# Mutating a nanobody against a Lactobacillus DUF2922 domain-containing protein

Target: MAETTKALKLTFTNSEGKKSSLTLSKVAKDLTPEIIGQAMEKISQANVFNKEGKDLYISPQGAVYIERTVTDAYTNPEAKDDKQD

Starting nanobody binder, numbered sequentially along the chain: EVQLQASGGGLVQAGGSLRLSCAASGRTSSIFSMAWFRQAPGKEREFVTAINGIFDTISYTDSVKGRFTISRDNAKNTVYLEMNSLKPEDTAVYYCATDGGKIVSDLDDESEYNYWGQGTQVTVSS

Backbone model:
Amino acid sequence: MAETTKALKLTFTNSEGKKSSLTLSKVAKDLTPEIIGQAMEKISQANVFNKEGKDLYISPQGAVYIERTVTDAYTNPEAKDDKQD
Amino acid sequence: EVQLQASGGGLVQAGGSLRLSCAASGRTSSIFSMAWFRQAPGKEREFVTAINGIFDTISYTDSVKGRFTISRDNAKNTVYLEMNSLKPEDTAVYYCATDGGKIVSDLDDESEYNYWGQGTQVTVSS
């Protein structure tokens, strides 16, 4: 059994000129480049995200969707199903 | 450092309407998403609706679709919940919440919201 998830990774340049990324795990799968670009501009223009003296999301660089597939390889037949998410 | 003030609750007959307000103050430029949750007596708090201000999308829990409408006035940093066709099972304390300094990915997950109002009571009599 395989389960596939799709997350959106937004990459910015931070105030030190290095890359800083934000991954959103529960977003729509088919956002357009225009919608994503507008979202990144909102984040950078707000400029309210600071960590350890650096502003994290100064300038949008790009975004990628990351697909992750988890395939069951073994399940202990004596194990019980734990809590669902 | 965001403060939320929820208001507009009250007692209403089944089939009636109410409008809730949630006004934000403090560091409001860090707010992108705002949500309503509710907690009925003896039950766990549950998601009602949210606006995702990053992507400009709205989500509703199934039990309120078509009856509740969320809206936002960005100039006043206020979100509203118009509640129509109210049922006794809508009786709850309604809490507003916001992301403040964090970006919400999962709108219906209460752990994603940093700041919460104290709530406003809605009571729907039969």

All structures and binding outcomes here are computed predictions, not measurements.

## D56Y/S105N

Is binding to the target worse or better with D56Y/S105N?

Prediction: Worse, so the starting design remains the baseline. There, binder D56 in CDR2 forms a salt bridge with target K42. In CDR3, S105 touches target L24 and hydrogen-bonds to the backbone of S25 and K26. Tyrosine cannot keep the salt bridge, a plausible cost, but the candidate's placement is too uncertain to reveal new contacts.

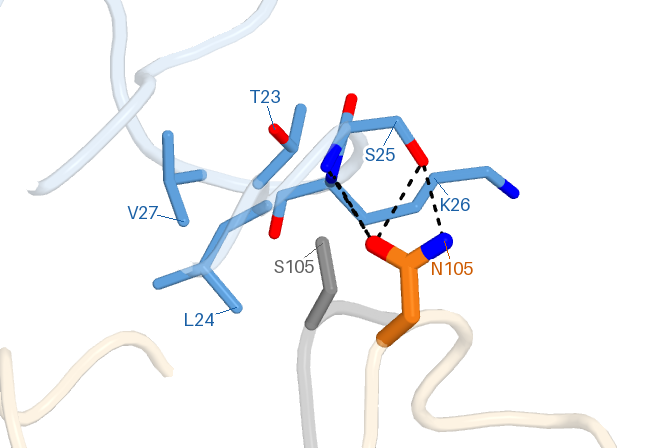
S105N near target L24, S25 and K26, with the old side chain gray, the new one orange and target residues blue. The close-ups each come from a single predicted structure, whose polar contacts are dashed; a bond that most other predictions lack is treated as absent in the text.

## D56F/D106Y

How does D56F/D106Y affect the binder compared with the baseline?

Prediction: It probably underperforms by a wide margin and is set aside. Binder D56 and D106 pair with target K42 and K26, respectively. Uncharged rings can form neither salt bridge, which may explain why no reliable binding arrangement emerges.

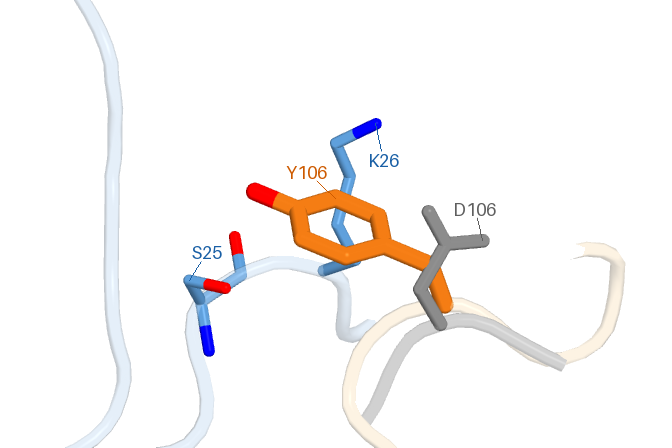
D106Y beside target S25 and K26, overlaid on the baseline's pose.

## I54Y/F55Y

Before ordering I54Y/F55Y, should you expect better or worse binding?

Prediction: Worse; binding drops and the baseline stays. In CDR2, I54 rests against target helix residues A39 and I43, while F55 nestles among target L8, L24, V27, L31 and A39. The new geometry is uncertain, but added bulk and polar hydroxyls may suit this greasy surface poorly.

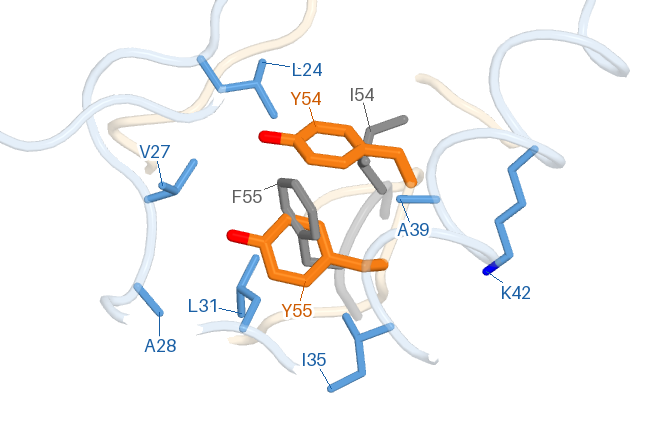
I54Y/F55Y among target L24, V27, L31, A39 and K42.

## S29I/F55A

If you try S29I/F55A, what outcome would you anticipate?

Prediction: A steep decline, so neither mutation is kept. Binder S29 in CDR1 only grazes target A46 and V48, whereas F55 fills a hydrophobic pocket. Losing that ring is the likelier cause, though the mutations are not tested apart and the candidate cannot be placed reliably.

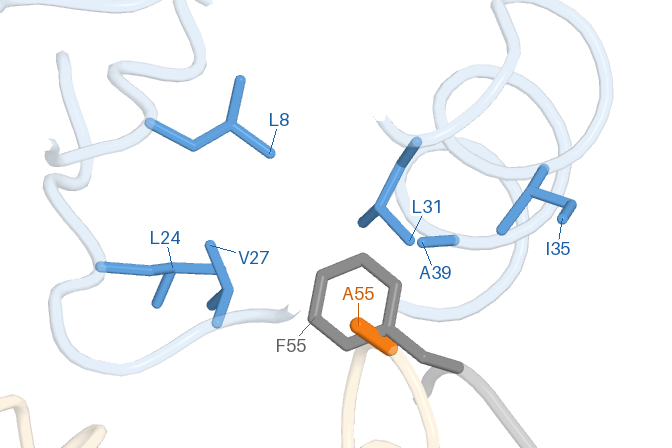
F55A facing target L8, L24, V27, L31 and A39.

## T57V/I103V/S105D/D109S

Should T57V/I103V/S105D/D109S be considered a gain-of-binding candidate?

Prediction: Yes, it gains binding and becomes the baseline. Binder D105 keeps serine's hydrogen bonds and adds others to target S25 and V27, including a backbone-to-backbone link with V27. A carboxylate is well suited to accepting bonds from a loop's backbone NH groups.

Binder V57 reaches target V27, where threonine had no lasting contact. V103 retains target L22 and F49 but trades I43 for L24. Position 109 makes no stable contact before or after. Elsewhere, binder N52 meets target V27 and binder I31 meets target A46 and F49, while binder R27 and S30 leave target V48 and binder F32 leaves target A46. No single mutation can take the credit.

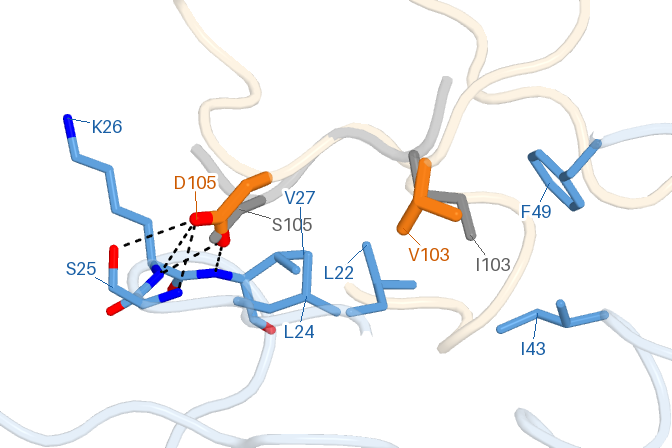
S105D and I103V with target L22, L24, S25, K26, V27 and F49.

## D105Y/D106T

Will the target be bound less tightly after D105Y/D106T?

Prediction: Yes, less tightly, and the baseline holds. The candidate's position is unresolved. It removes both carboxylates facing the target's S25–V27 loop, probably disrupting the hydrogen bonds from position 105 along with the salt bridge to target K26.

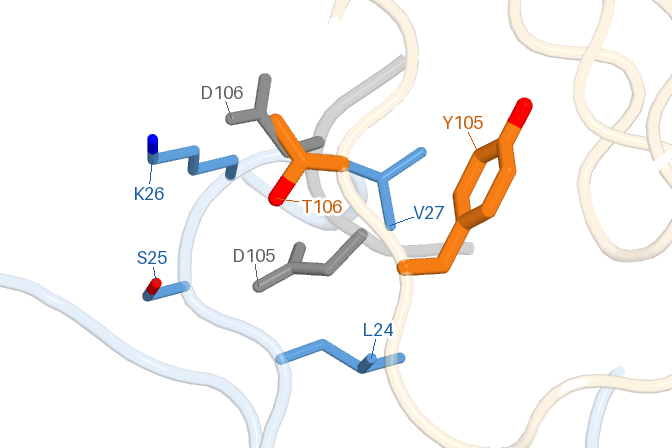
D105Y/D106T beside target L24 through V27, overlaid on the baseline's pose.

## I31V/V103H/D105A/D106E

With I31V/V103H/D105A/D106E in place, is binding to the target weaker or stronger?

Prediction: Much weaker, and the candidate is dropped. Binder I31, which touches target K42, A46 and F49, shrinks, while E106 keeps its charge but lengthens. Without a trustworthy arrangement, two suspects stand out: alanine has no side-chain hydrogen bonds to offer at 105, and histidine brings polarity to the contact with target L22, L24 and F49.

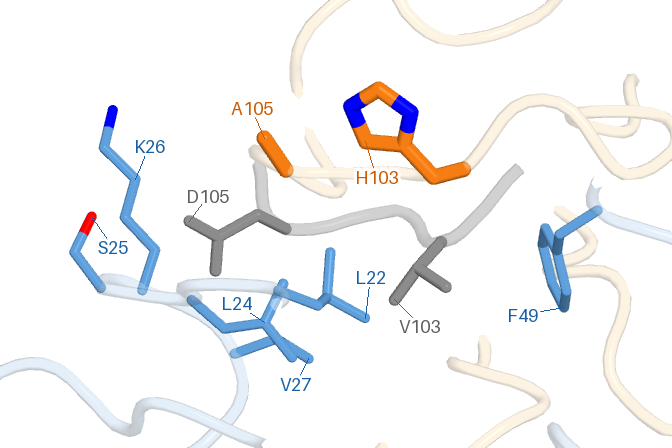
D105A and V103H near target L22, L24, S25, K26 and F49, overlaid on the baseline's pose.

## I31F/F32L/G53V/I54Q

How does I31F/F32L/G53V/I54Q compare with the baseline?

Prediction: It probably falls far short and is discarded. In the baseline, binder I31 leans on the target helix, F32 brushes target V48, and G53 and I54 make backbone hydrogen bonds with target K42. Polar glutamine may be a poor replacement against target A39 and I43, but the model cannot settle the complex, leaving the cause open.

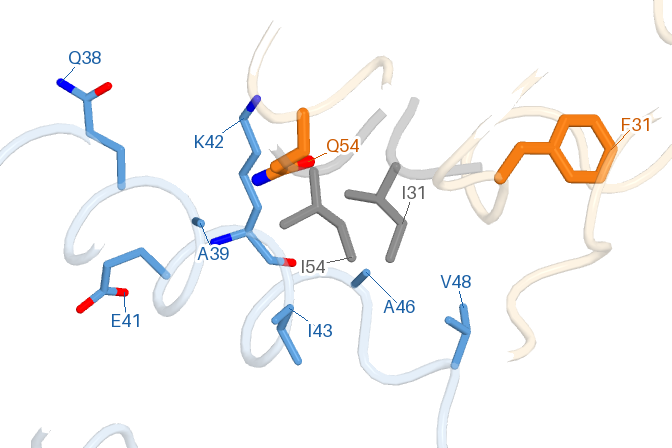
I54Q and I31F near target A39, K42, I43 and A46, overlaid on the baseline's pose.

## I31T/G53L/V57R/D105S

If you order I31T/G53L/V57R/D105S, will it bind better or worse?

Prediction: Far worse; the baseline stays. No dependable structure shows what becomes of the helix contacts made by binder residues 31 and 53. Arginine puts a long, charged side chain where V57 meets hydrophobic target V27, and S105 probably surrenders aspartate's extra hydrogen bonds. Either could contribute.

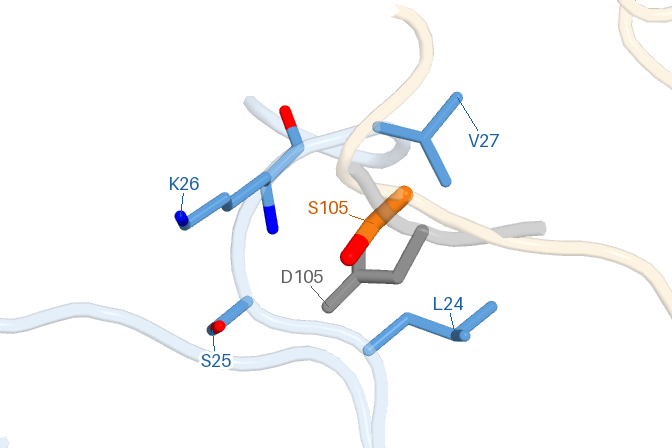
D105S beside target L24 through V27, overlaid on the baseline's pose.

## I31T/G53W

What would you anticipate from I31T/G53W?

Prediction: An improvement, and both mutations enter the baseline. Binder T31 gives up isoleucine's contacts with target K42, A46 and F49, but F32 takes over A46 and F49, and S30 regains target V48. W53 preserves glycine's backbone hydrogen bond with target K42, showing that a large residue can fit here. The gain may come from CDR1 resettling, since the tryptophan adds no contact of its own.

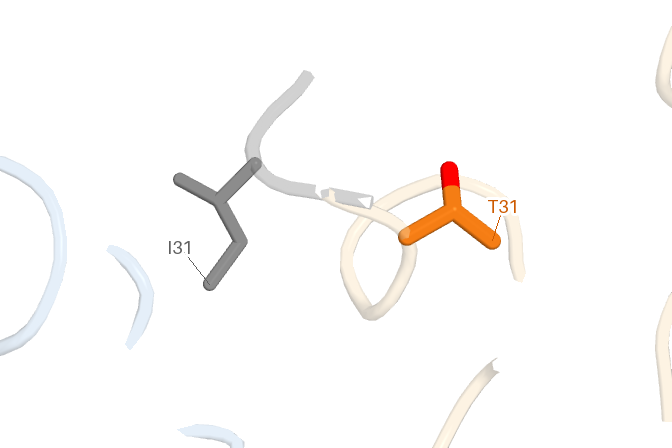
I31T, with the old binder overlaid on the new pose and no target residue near enough to draw.

## F55N/V103L/D106V/L107T

Does F55N/V103L/D106V/L107T count as a gain-of-binding candidate?

Prediction: No, it loses binding heavily and is not retained. Polar residues replace binder F55 in the pocket and L107 against target V27, while V106 cannot pair with target K26. These losses seem likelier causes than the conservative V103L beside target L22 and L24, though the new contacts cannot be determined.

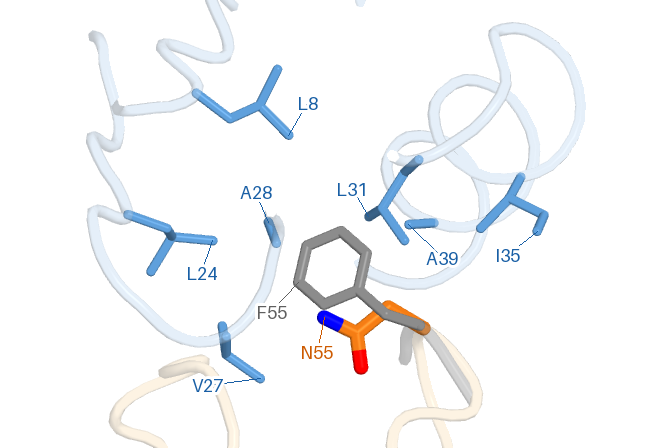
F55N among target L24, V27, A28, L31 and A39, overlaid on the baseline's pose.

## I54Y/D105E

Is the target held less tightly after I54Y/D105E?

Prediction: Yes, far less tightly, so the baseline stands. Binder Y54 still touches target A39 and K42 but loses I43 and the backbone hydrogen bond. E105 shifts toward target L22 and T23, bonding to the backbones of T23 and S25 while abandoning K26 and V27. Binder F32 also moves from target A46 and V48 to I43. Glutamate keeps the charge, so its extra length may be what unsettles the loop contacts.

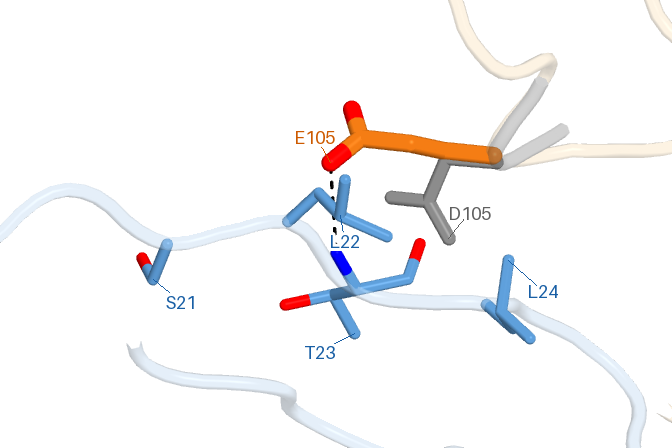
D105E near target S21 through L24, with the old binder overlaid on the new pose.

## I54D/G101Y

Is binding worse or better with I54D/G101Y?

Prediction: Much worse, and neither mutation stays. Binder G101 in CDR3 only skims target F49, and the uncertain model cannot show whether tyrosine fits there. Aspartate at 54 would press a charge against hydrophobic target A39 and I43, a likely penalty despite nearby K42.

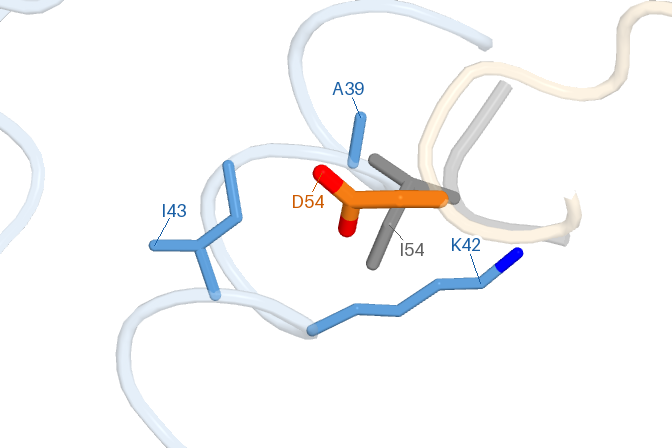
I54D near target A39, K42 and I43, overlaid on the baseline's pose.

## I54V/F55W

How does I54V/F55W fare against the baseline?

Prediction: It probably does far worse and is left behind. Binder V54 keeps target A39 and I43 but loses its contact and hydrogen bond with K42. W55 reaches target L8 and L10 while losing A28, and binder N52 and V57 come away from target V27. The larger ring may displace its neighbors, suggesting that hydrophobic residues here also need the proper shape.

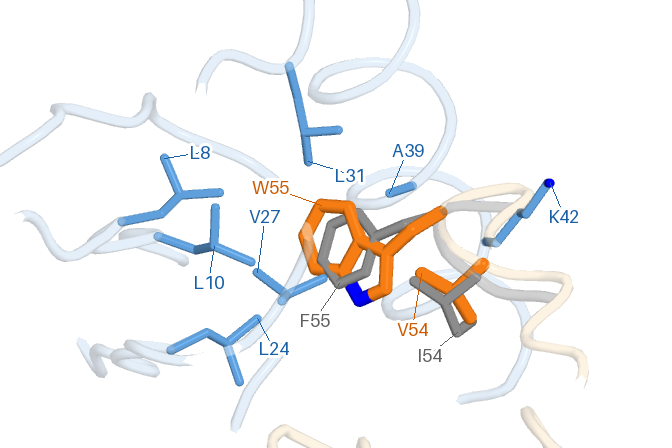
I54V/F55W among target L8, L10, L24, V27, L31, A39 and K42.

## W53L/D56G/G101D/D105G

Would an order of W53L/D56G/G101D/D105G bring better or worse binding?

Prediction: Worse; binding drops sharply and the baseline is unchanged. The glycines remove the binder's salt bridge to target K42 and its side-chain bonds to the S25–V27 loop, which could account for the decline. With no clear placement, the effects of L53 near target K42 and D101 near target F49 remain unknown.

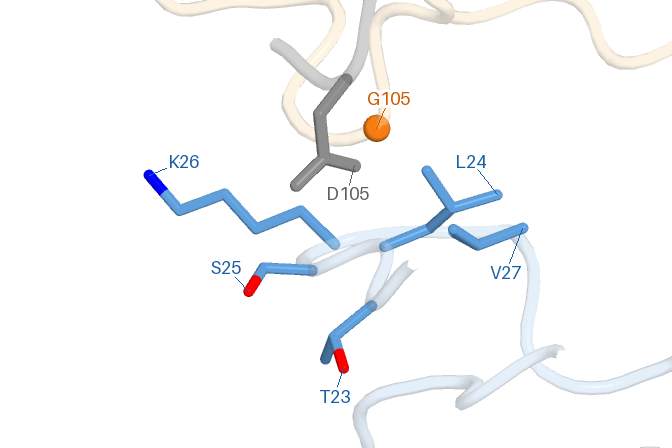
D105G beside target T23 through V27.

## F32N/D105E

If you try F32N/D105E, what should you expect?

Prediction: A large decline, so it is not adopted. Binder F32 covers target A46, V48 and F49, a nonpolar patch that small, polar asparagine probably cannot cover as well. Glutamate again lengthens position 105, though this time the resulting contacts are too uncertain to read.

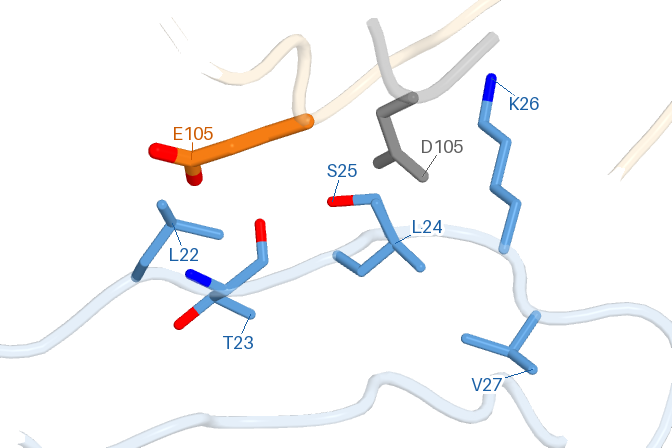
D105E near target L22 through V27.

## N52D/V103I

Is N52D/V103I a gain-of-binding candidate?

Prediction: Yes, it gains binding and becomes the baseline. Binder D52 touches target V27 just as asparagine did, so the contacts reveal no benefit from its charge. Restored I103 keeps target L24 and exchanges L22 for I43 and F49, while binder S30 loses target V48. Isoleucine's extra carbon may fill this hydrophobic site better, although its effect is not isolated.

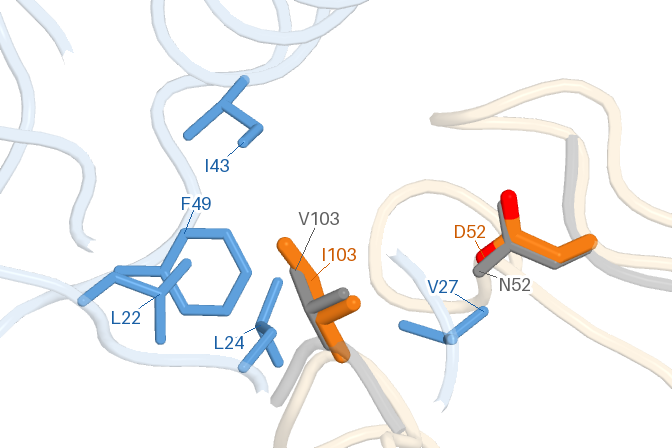
N52D/V103I with target L22, L24, V27, I43 and F49.

## S30V/D105P

Will S30V/D105P loosen the binder's hold on the target?

Prediction: Yes, considerably, and it is not carried forward. Binder V30 firms up a faint contact with target V48, but P105 touches only target L24 and loses all its hydrogen bonds. Proline has neither a carboxylate nor a backbone NH, which probably frees the target loop. Binder D52 and F55 also lose target V27.

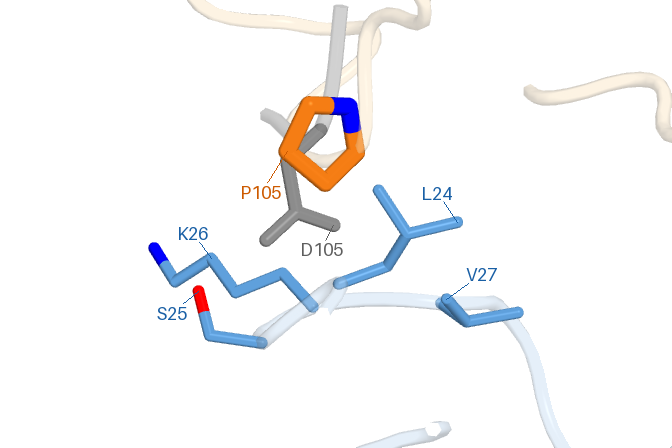
D105P beside target L24 through V27.

## The best design overall

The best design carries I31T/N52D/G53W/T57V/S105D/D109S, with position 103 back at isoleucine. It is predicted to bind far better than the start, and its interface is modelled with confidence.

Sequence: EVQLQASGGGLVQAGGSLRLSCAASGRTSSTFSMAWFRQAPGKEREFVTAIDWIFDVISYTDSVKGRFTISRDNAKNTVYLEMNSLKPEDTAVYYCATDGGKIVDDLDSESEYNYWGQGTQVTVSS

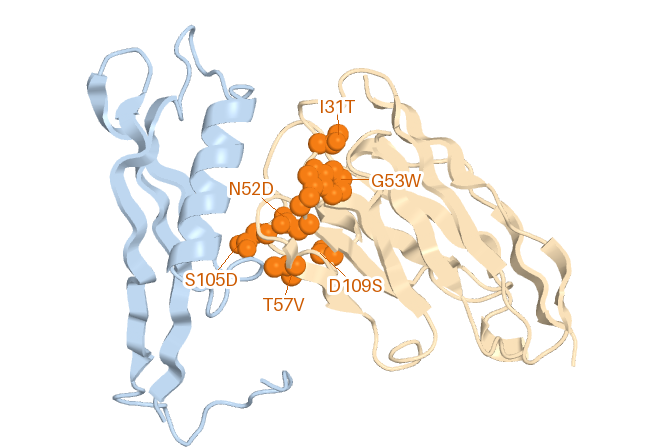
The final complex, with the target pale blue, the binder pale orange and side chains differing from the start as orange spheres.

## What this target wants

The predictions favor a well-fitted hydrophobic center. Binder F55 occupies the pocket around target L24, V27, L31 and A39, with I54 against helix residues A39 and I43. Binder I103 meets target L24, I43 and F49, F32 covers A46, V48 and F49, and V57 and L107 rest against V27.

Around that center, they favor aspartates: binder D105 to hydrogen-bond with the target's S25–V27 loop, and D56 and D106 to pair with target K42 and K26. Position 53 bonds through its backbone and accommodates both glycine and tryptophan.

The predictions argue against resizing positions 54 and 55 or making them polar, removing either salt bridge, and replacing D105, even with glutamate. Because every candidate combines mutations, these preferences are inferences from recurring patterns.